# Editing a minibinder against an RluA family pseudouridine synthase

The target is an RluA family pseudouridine synthase from Gammaproteobacteria.

Target sequence: MISLSLDRFIHYLDDDLVVINKPAGMPSVPGKNPHFPHNLYHWLQNEMPPIYVVHRLDTNTSGLIVFARTRRAQSLISQQFQNRHINKTYFALVQGRPKQNYIEVHYPIASDWPRRPLQKLDWNTGKPCLTQLIVAENRENHTLVELHPITGRSHQLRIHCALLGLPIVGCELYATPDPGAFGRFIPPLQVSDKQLHLHAAKLEITQPTTAERLIFEATAEFMK

Starting binder: MERKPQYQGMSAILVVDKKTGKVLLEIPIRLILPEDIDKTVEKVVKYFKKTHPDVDFEIVFIP

Structure prediction before any mutation:
Amino acid sequence: MISLSLDRFIHYLDDDLVVINKPAGMPSVPGKNPHFPHNLYHWLQNEMPPIYVVHRLDTNTSGLIVFARTRRAQSLISQQFQNRHINKTYFALVQGRPKQNYIEVHYPIASDWPRRPLQKLDWNTGKPCLTQLIVAENRENHTLVELHPITGRSHQLRIHCALLGLPIVGCELYATPDPGAFGRFIPPLQVSDKQLHLHAAKLEITQPTTAERLIFEATAEFMK
Amino acid sequence: MERKPQYQGMSAILVVDKKTGKVLLEIPIRLILPEDIDKTVEKVVKYFKKTHPDVDFEIVFIP
Repeated sequence: MISLSLDRFIHYLDDDLVVINKPAGMPSVPGKNPHFPHNLYHWLQNEMPPIYVVHRLDTNTSGLIVFARTRRAQSLISQQFQNRHINKTYFALVQGRPKQNYIEVHYPIASDWPRRPLQKLDWNTGKPCLTQLIVAENRENHTLVELHPITGRSHQLRIHCALLGLPIVGCELYATPDPGAFGRFIPPLQVSDKQLHLHAAKLEITQPTTAERLIFEATAEFMK
Repeated sequence: MERKPQYQGMSAILVVDKKTGKVLLEIPIRLILPEDIDKTVEKVVKYFKKTHPDVDFEIVFIP
């Protein structure tokens, strides 16, 4: 039996998977010190077991996330993620205005261990990354951009936009570049409760049993 | 600001695929210390030669 509160977030449900339209501020999975019921995985597991994790969104990222409902579906969907057969489209509101309508962002990313959980640009040890950015709508002080993460590195979309000089609105982790070290960021003194303007708006996956190509779409208010 | 003459008035560094004109990377110069621009370009060239060996690219500065 699914509560009315959880039902509002269910975007799609079948025998193999559930797609949730996650609100910003809700963790996808348990953190290092999880509290029940403080994340989407535990909430789903309590209401409709079994649930299996196949990917995650950042806590402050809103939008479409998929969970598997069988171990077989978990394995098959996880293979689709690993082989990049899942297409994801994000939208973000960035500060400033890109100079080009289409930009590829190839900055290699590594963890910045002294400044956890921050990521950094590292040309030598960073993992190769690619984000495709498309201008969707120019606004007065902000720009709505469509983001296609071809790779899925930690904080990739957030740090890639910040390294373009176009930080995502509400992104406090990457708000302050380190003036002495291009590619690194100064950790914020206090974590803001501001909503991150980053939304997982479209998800295309193959249904693991029927092989049907499924397309899910959800908008955020800042997209309108 | 101690910029070499070729960087004066420039706002961004582009990595451009010469065959297609596709921009593979845009780096805002204001985020780089003036003394680090040459070294940053060297790192970018080395990185793209390693990761995109089949691409004939060039470095372009734009206003």

Every structure and outcome here is computed, and none is measured.

## 1. M10K, L24M, H52M

With the starting binder as our template, what follows from L24M in strand 2 and the loop edits M10K and H52M?

Prediction: The design ranks far better and becomes the template. Met52 settles against the target's His106, which His52 only grazes. Met24, like Leu24, just brushes the target around Glu104 and His106, and position 10 has no lasting contact either way. The binder's Pro63 loses its backbone hydrogen bond to target Lys99. A flexible, nonpolar methionine covering the histidine ring may explain the gain, but no edit is isolated.

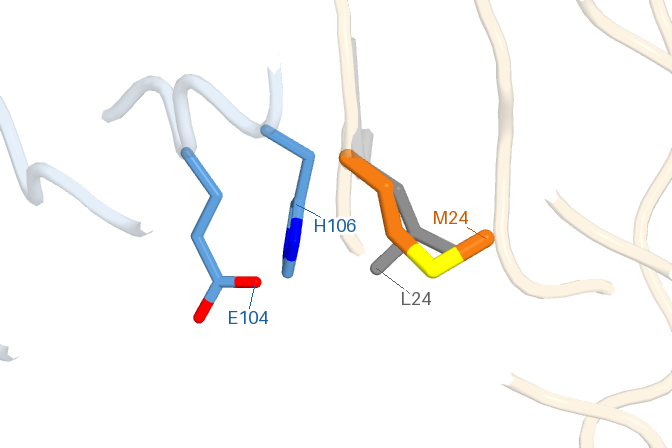
L24M near target Glu104 and His106, with the old side chain gray, the new one orange and target residues blue. These views use one predicted model apiece and draw its polar contacts as dashes; the description keeps to bonds found in a majority of the models.

## 2. K22L

What happens when K22L makes a charged loop residue nonpolar?

Prediction: It scores above the template and is carried forward. Lys22 rests on the target's Glu104 and forms a salt bridge with it. Leu22 gives up the bridge but lies against both Glu104 and Tyr102, suggesting that nonpolar packing is worth more here than the charge pair.

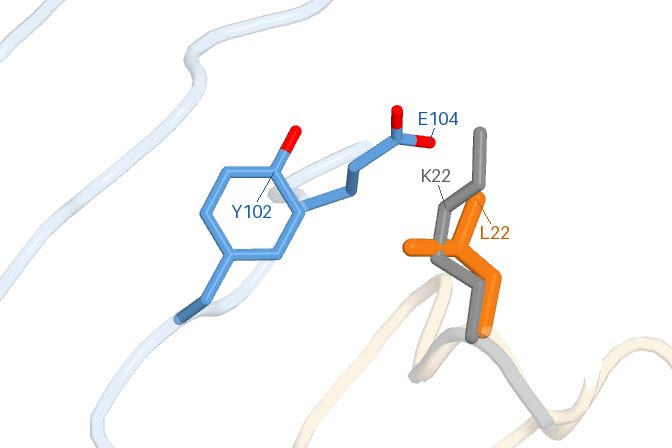
K22L beside target Tyr102 and Glu104.

## 3. K19E, L22K, L33K, M52H

How do the loop edits K19E and L33K fare alongside the reversions L22K and M52H?

Prediction: This design ranks worse, so the template stays. Lys22 recovers the salt bridge to target Glu104 while still meeting Tyr102, but His52 loses methionine's close fit against target His106. Positions 19 and 33 make little or no contact before or after. The reversions are plausible causes, consistent with designs 1 and 2.

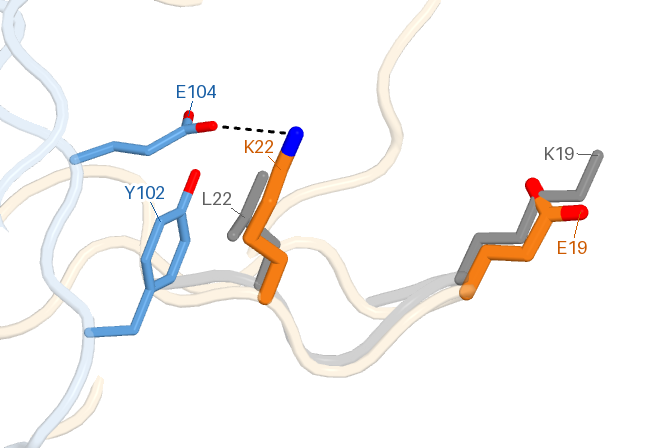
L22K and K19E, with target Tyr102 and Glu104.

## 4. L25W, V44Q, Y47F

What if L25W in strand 2 joins V44Q and Y47F in helix 1?

Prediction: The result falls far below the template, with no reliable placement on the target. In the template, all three positions meet the target's Trp123, and Leu25 also reaches Val105, His106 and Tyr107. Added bulk, added polarity or the missing hydroxyl could each disturb this cluster.

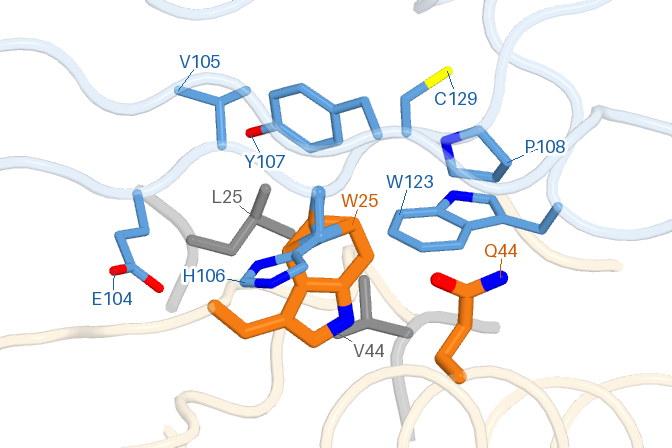
L25W and V44Q, with target residues including His106, Tyr107 and Trp123.

## 5. S11D, E26L, Y47K, F48T

Where do the strand edits S11D and E26L lead when combined with Y47K and F48T in the helix?

Prediction: They rank far worse, and the binder's position becomes uncertain. The template's Ser11 hydrogen-bonds to target Lys99, and its Glu26 backbone to target Tyr107. Its Tyr47 and Phe48 cover the target's Pro108, Trp123 and His106. Removing both aromatic rings may be costly, though any of these edits could contribute.

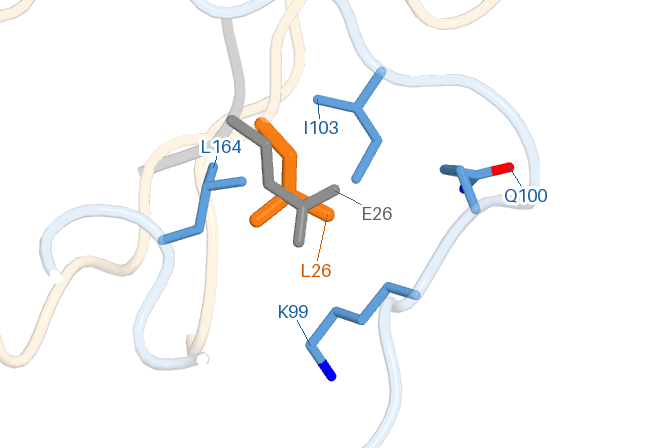
E26L with target Lys99, Gln100, Ile103 and Leu164.

## 6. L25Y, L31D, P63W

What do you expect from L25Y in strand 2, L31D in a loop and P63W at the chain's end?

Prediction: The design scores far below the template and has no dependable pose. The template's Leu25 nestles against target residues including Tyr107 and Trp123, and its Leu31 against target Phe182, while its Pro63 hardly meets the target. Crowding at 25 or a charge beside Phe182 could explain the drop.

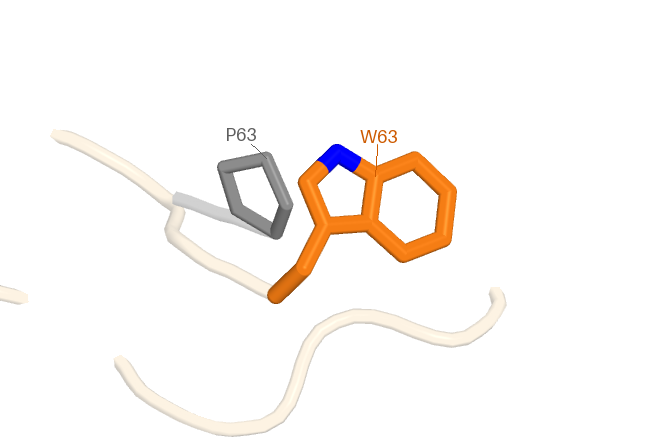
P63W, with the variant laid onto the template's pose and no target residue near enough to draw.

## 7. I37V

Does trimming a methyl group from helix 1 with I37V matter?

Prediction: It ranks about level with the template, which is kept. Neither side chain makes lasting contact with the target, which may be why. Elsewhere, the binder's Val23 gains packing against target Gln100 without evident benefit.

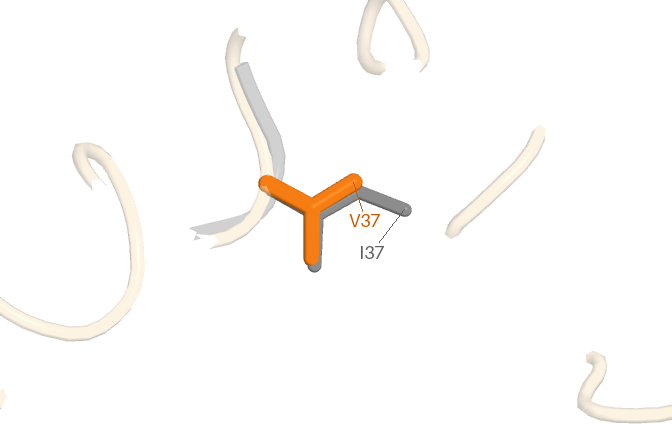
I37V, with no target residue near enough to draw.

## 8. V23I, I27V, D36N, F57W

How about V23I in a loop, I27V in strand 2, D36N in the helix and F57W in strand 3?

Prediction: This combination ranks better and is the new template. Ile23 keeps valine's backbone hydrogen bond with target Glu104 and adds packing against Gln100 and Ile103. Val27 preserves the contacts with target Tyr107 and Phe182, and the binder's Pro28 now also reaches target Leu163. Asn36 newly skims target Gly180, while position 57 stays out of contact. Isoleucine's extra reach at 23 may help, but the edits share the credit.

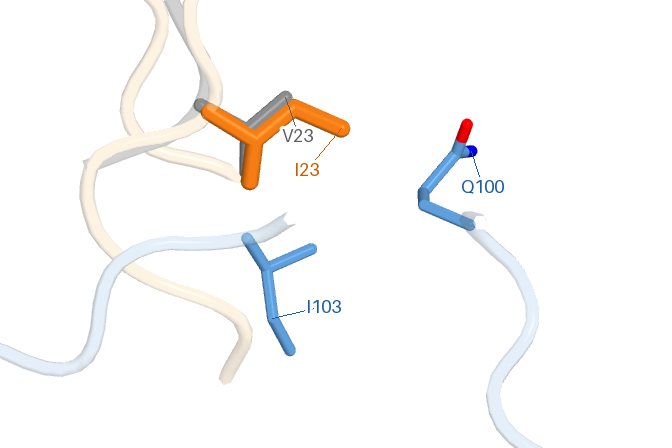
V23I beside target Gln100 and Ile103.

## 9. E26K

What does reversing a charge in strand 2 with E26K do?

Prediction: On its own, it ranks far worse and leaves the pose unresolved. Glu26 bonds to target Tyr107 through the backbone, which lysine could also do, so that contact does not explain the result. Perhaps a negative charge suits the target's nearby Lys99, which would also fit E26L in design 5.

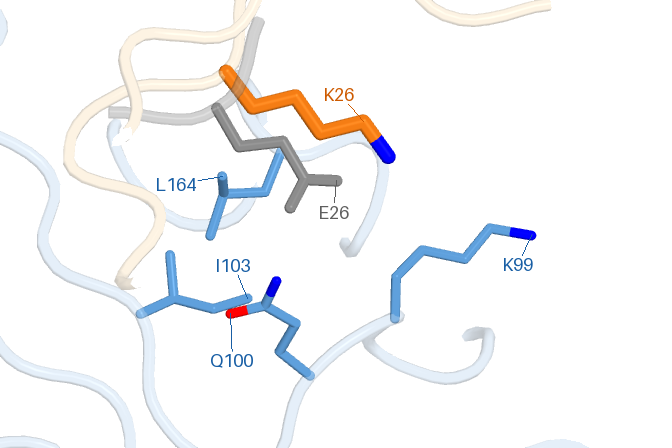
E26K with target Lys99, Gln100, Ile103 and Leu164.

## 10. Y47E

And if Y47E exchanges an aromatic ring in the helix for an acid?

Prediction: The design lands far below the template, without a trustworthy placement. Tyr47 lies against the target's Pro108 and Trp123. Those rings probably favor a broad aromatic partner over a charged chain, as may also be true for Y47K in design 5.

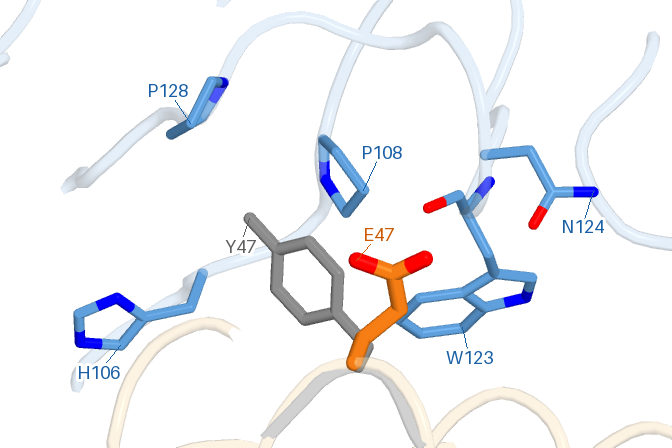
Y47E laid onto the template's pose, with target residues including His106, Pro108 and Trp123.

## 11. L22F, L31F, Y47W

What comes of larger side chains, with L22F and L31F in loops and Y47W in the helix?

Prediction: Together they rank far worse, and no convincing complex emerges. The template's Leu22 fits against target Tyr102 and Glu104, its Leu31 against Phe182, and its Tyr47 against Pro108 and Trp123. All the replacements are hydrophobic, so shape may matter at one or more of these sites.

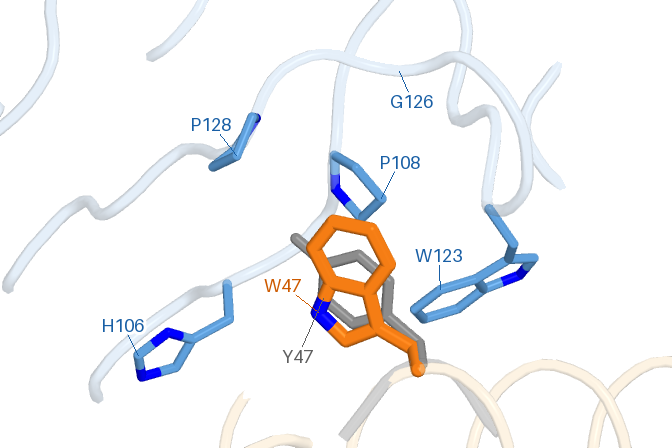
Y47W with target residues including His106, Pro108 and Trp123.

## 12. S11D, L25I, L33V, I62M

How does the binder respond to S11D, L25I and I62M in its strands, plus L33V in a loop?

Prediction: It scores far below the template. Asp11 turns serine's hydrogen bond with target Lys99 into a salt bridge, and position 62 still only grazes that lysine. However, Ile25 loses target Val105, Val33 loses target Pro179, and the unedited Ile23 loses target Ile103. The lost packing appears to outweigh the new charge pair.

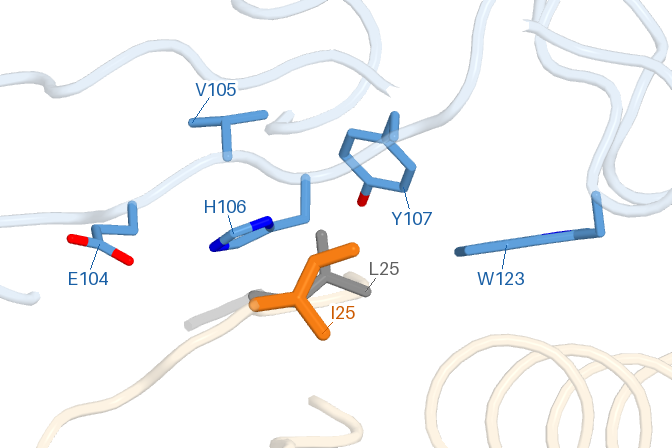
L25I with target Glu104, Val105, His106, Tyr107 and Trp123.

## 13. L22K, P28A, K43Y, Y47F

Where would you place L22K in a loop and P28A in strand 2, joined by K43Y and Y47F in the helix?

Prediction: This set ranks far worse, with the binding mode left uncertain. It undoes design 2 and removes the ring of Pro28, which sits on the target's Leu163 and Leu164. It also replaces Lys43 and Tyr47, both partners of target Trp123. Y47F again comes with other edits, so the hydroxyl's value remains unknown.

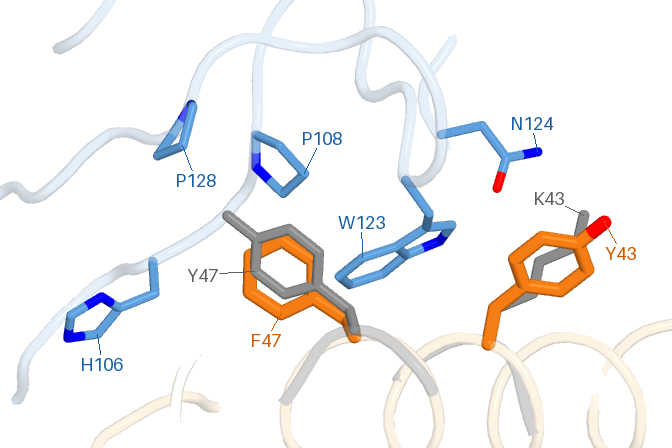
Y47F and K43Y laid onto the template's pose, with target residues including Pro108 and Trp123.

## 14. V27S

What if V27S puts a small polar side chain in strand 2?

Prediction: Serine scores far below valine. It hydrogen-bonds to target Tyr107 but gives up valine's packing against Tyr107 and Phe182. The binder's Leu25 also loses target Val105 and His106, and its Ser11 loses the bond to Lys99. A nonpolar residue at 27, whether valine or isoleucine, seems to keep the strand seated.

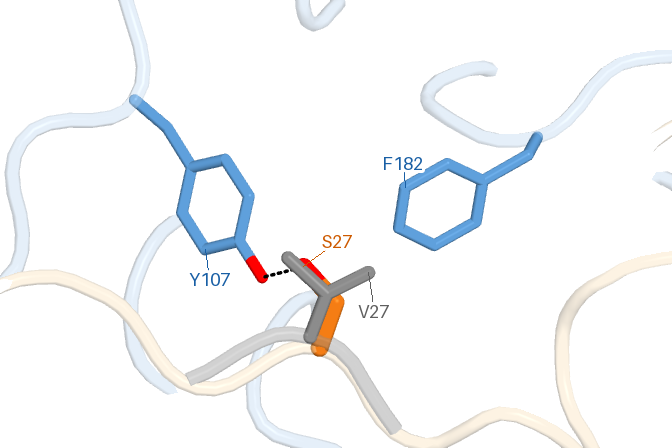
V27S beside target Tyr107 and Phe182.

## 15. R30H, L31F, L33I, K43E

What is the effect of R30H, L31F and L33I in one loop, with K43E in the helix?

Prediction: The design ranks far worse, and the template stands. His30 lacks arginine's hydrogen bond to the backbone of target Gly165. Phe31 meets that glycine instead of Phe182, and Ile33 only brushes target Pro179, where leucine packs. Glu43 stays against target Trp123 and adds a hydrogen bond, so the loop edits are the likelier cause.

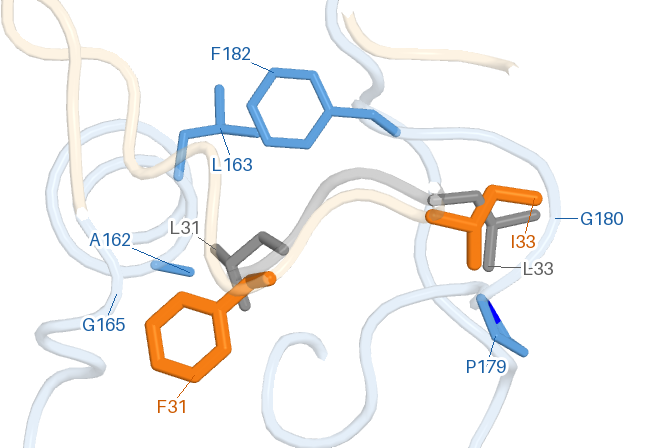
L31F and L33I, with target residues including Gly165, Pro179 and Phe182.

## What this target wants

The best binder overall is design 8, which ranks far better than the start and has a confidently predicted interface. It carries M10K, K22L, V23I, L24M, I27V, D36N, H52M and F57W.

Final binder: MERKPQYQGKSAILVVDKKTGLIMLEVPIRLILPENIDKTVEKVVKYFKKTMPDVDWEIVFIP

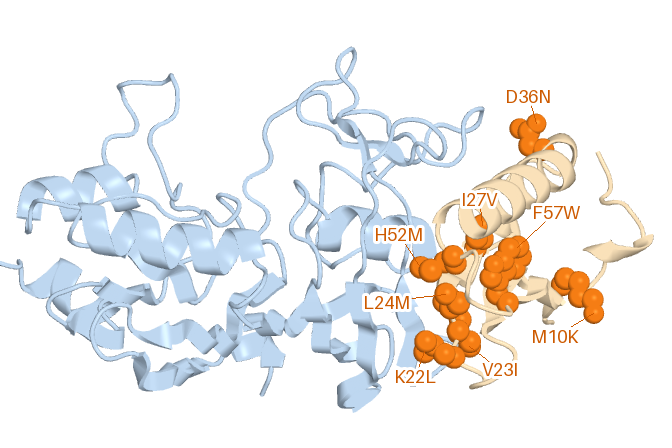
The final complex, with the target pale blue, the binder pale orange and side chains that differ from the start as orange spheres.

The predictions favor a binder that runs along the target from Tyr102 to Tyr107, with backbone hydrogen bonds from binder positions 23 and 26. Aliphatic side chains supply the packing: Leu22, Ile23, Leu25, valine or isoleucine at 27, and Pro28. Glutamate is preferred at 26.

On the helix side, the favored binder places Lys43, Val44 and Tyr47 around target Trp123, and Phe48 and Met52 against target His106. Its loop keeps Arg30 bonded to target Gly165, Leu31 and Ile32 on Phe182, and Leu33 on Pro179.

Single edits argue most clearly against lysine at 26, serine at 27 and glutamate at 47. Combined edits suggest, less surely, that Leu25 and Leu31 are best left alone. Across these designs, predicted binding suffers when nonpolar packing is traded for a salt bridge or hydrogen bond.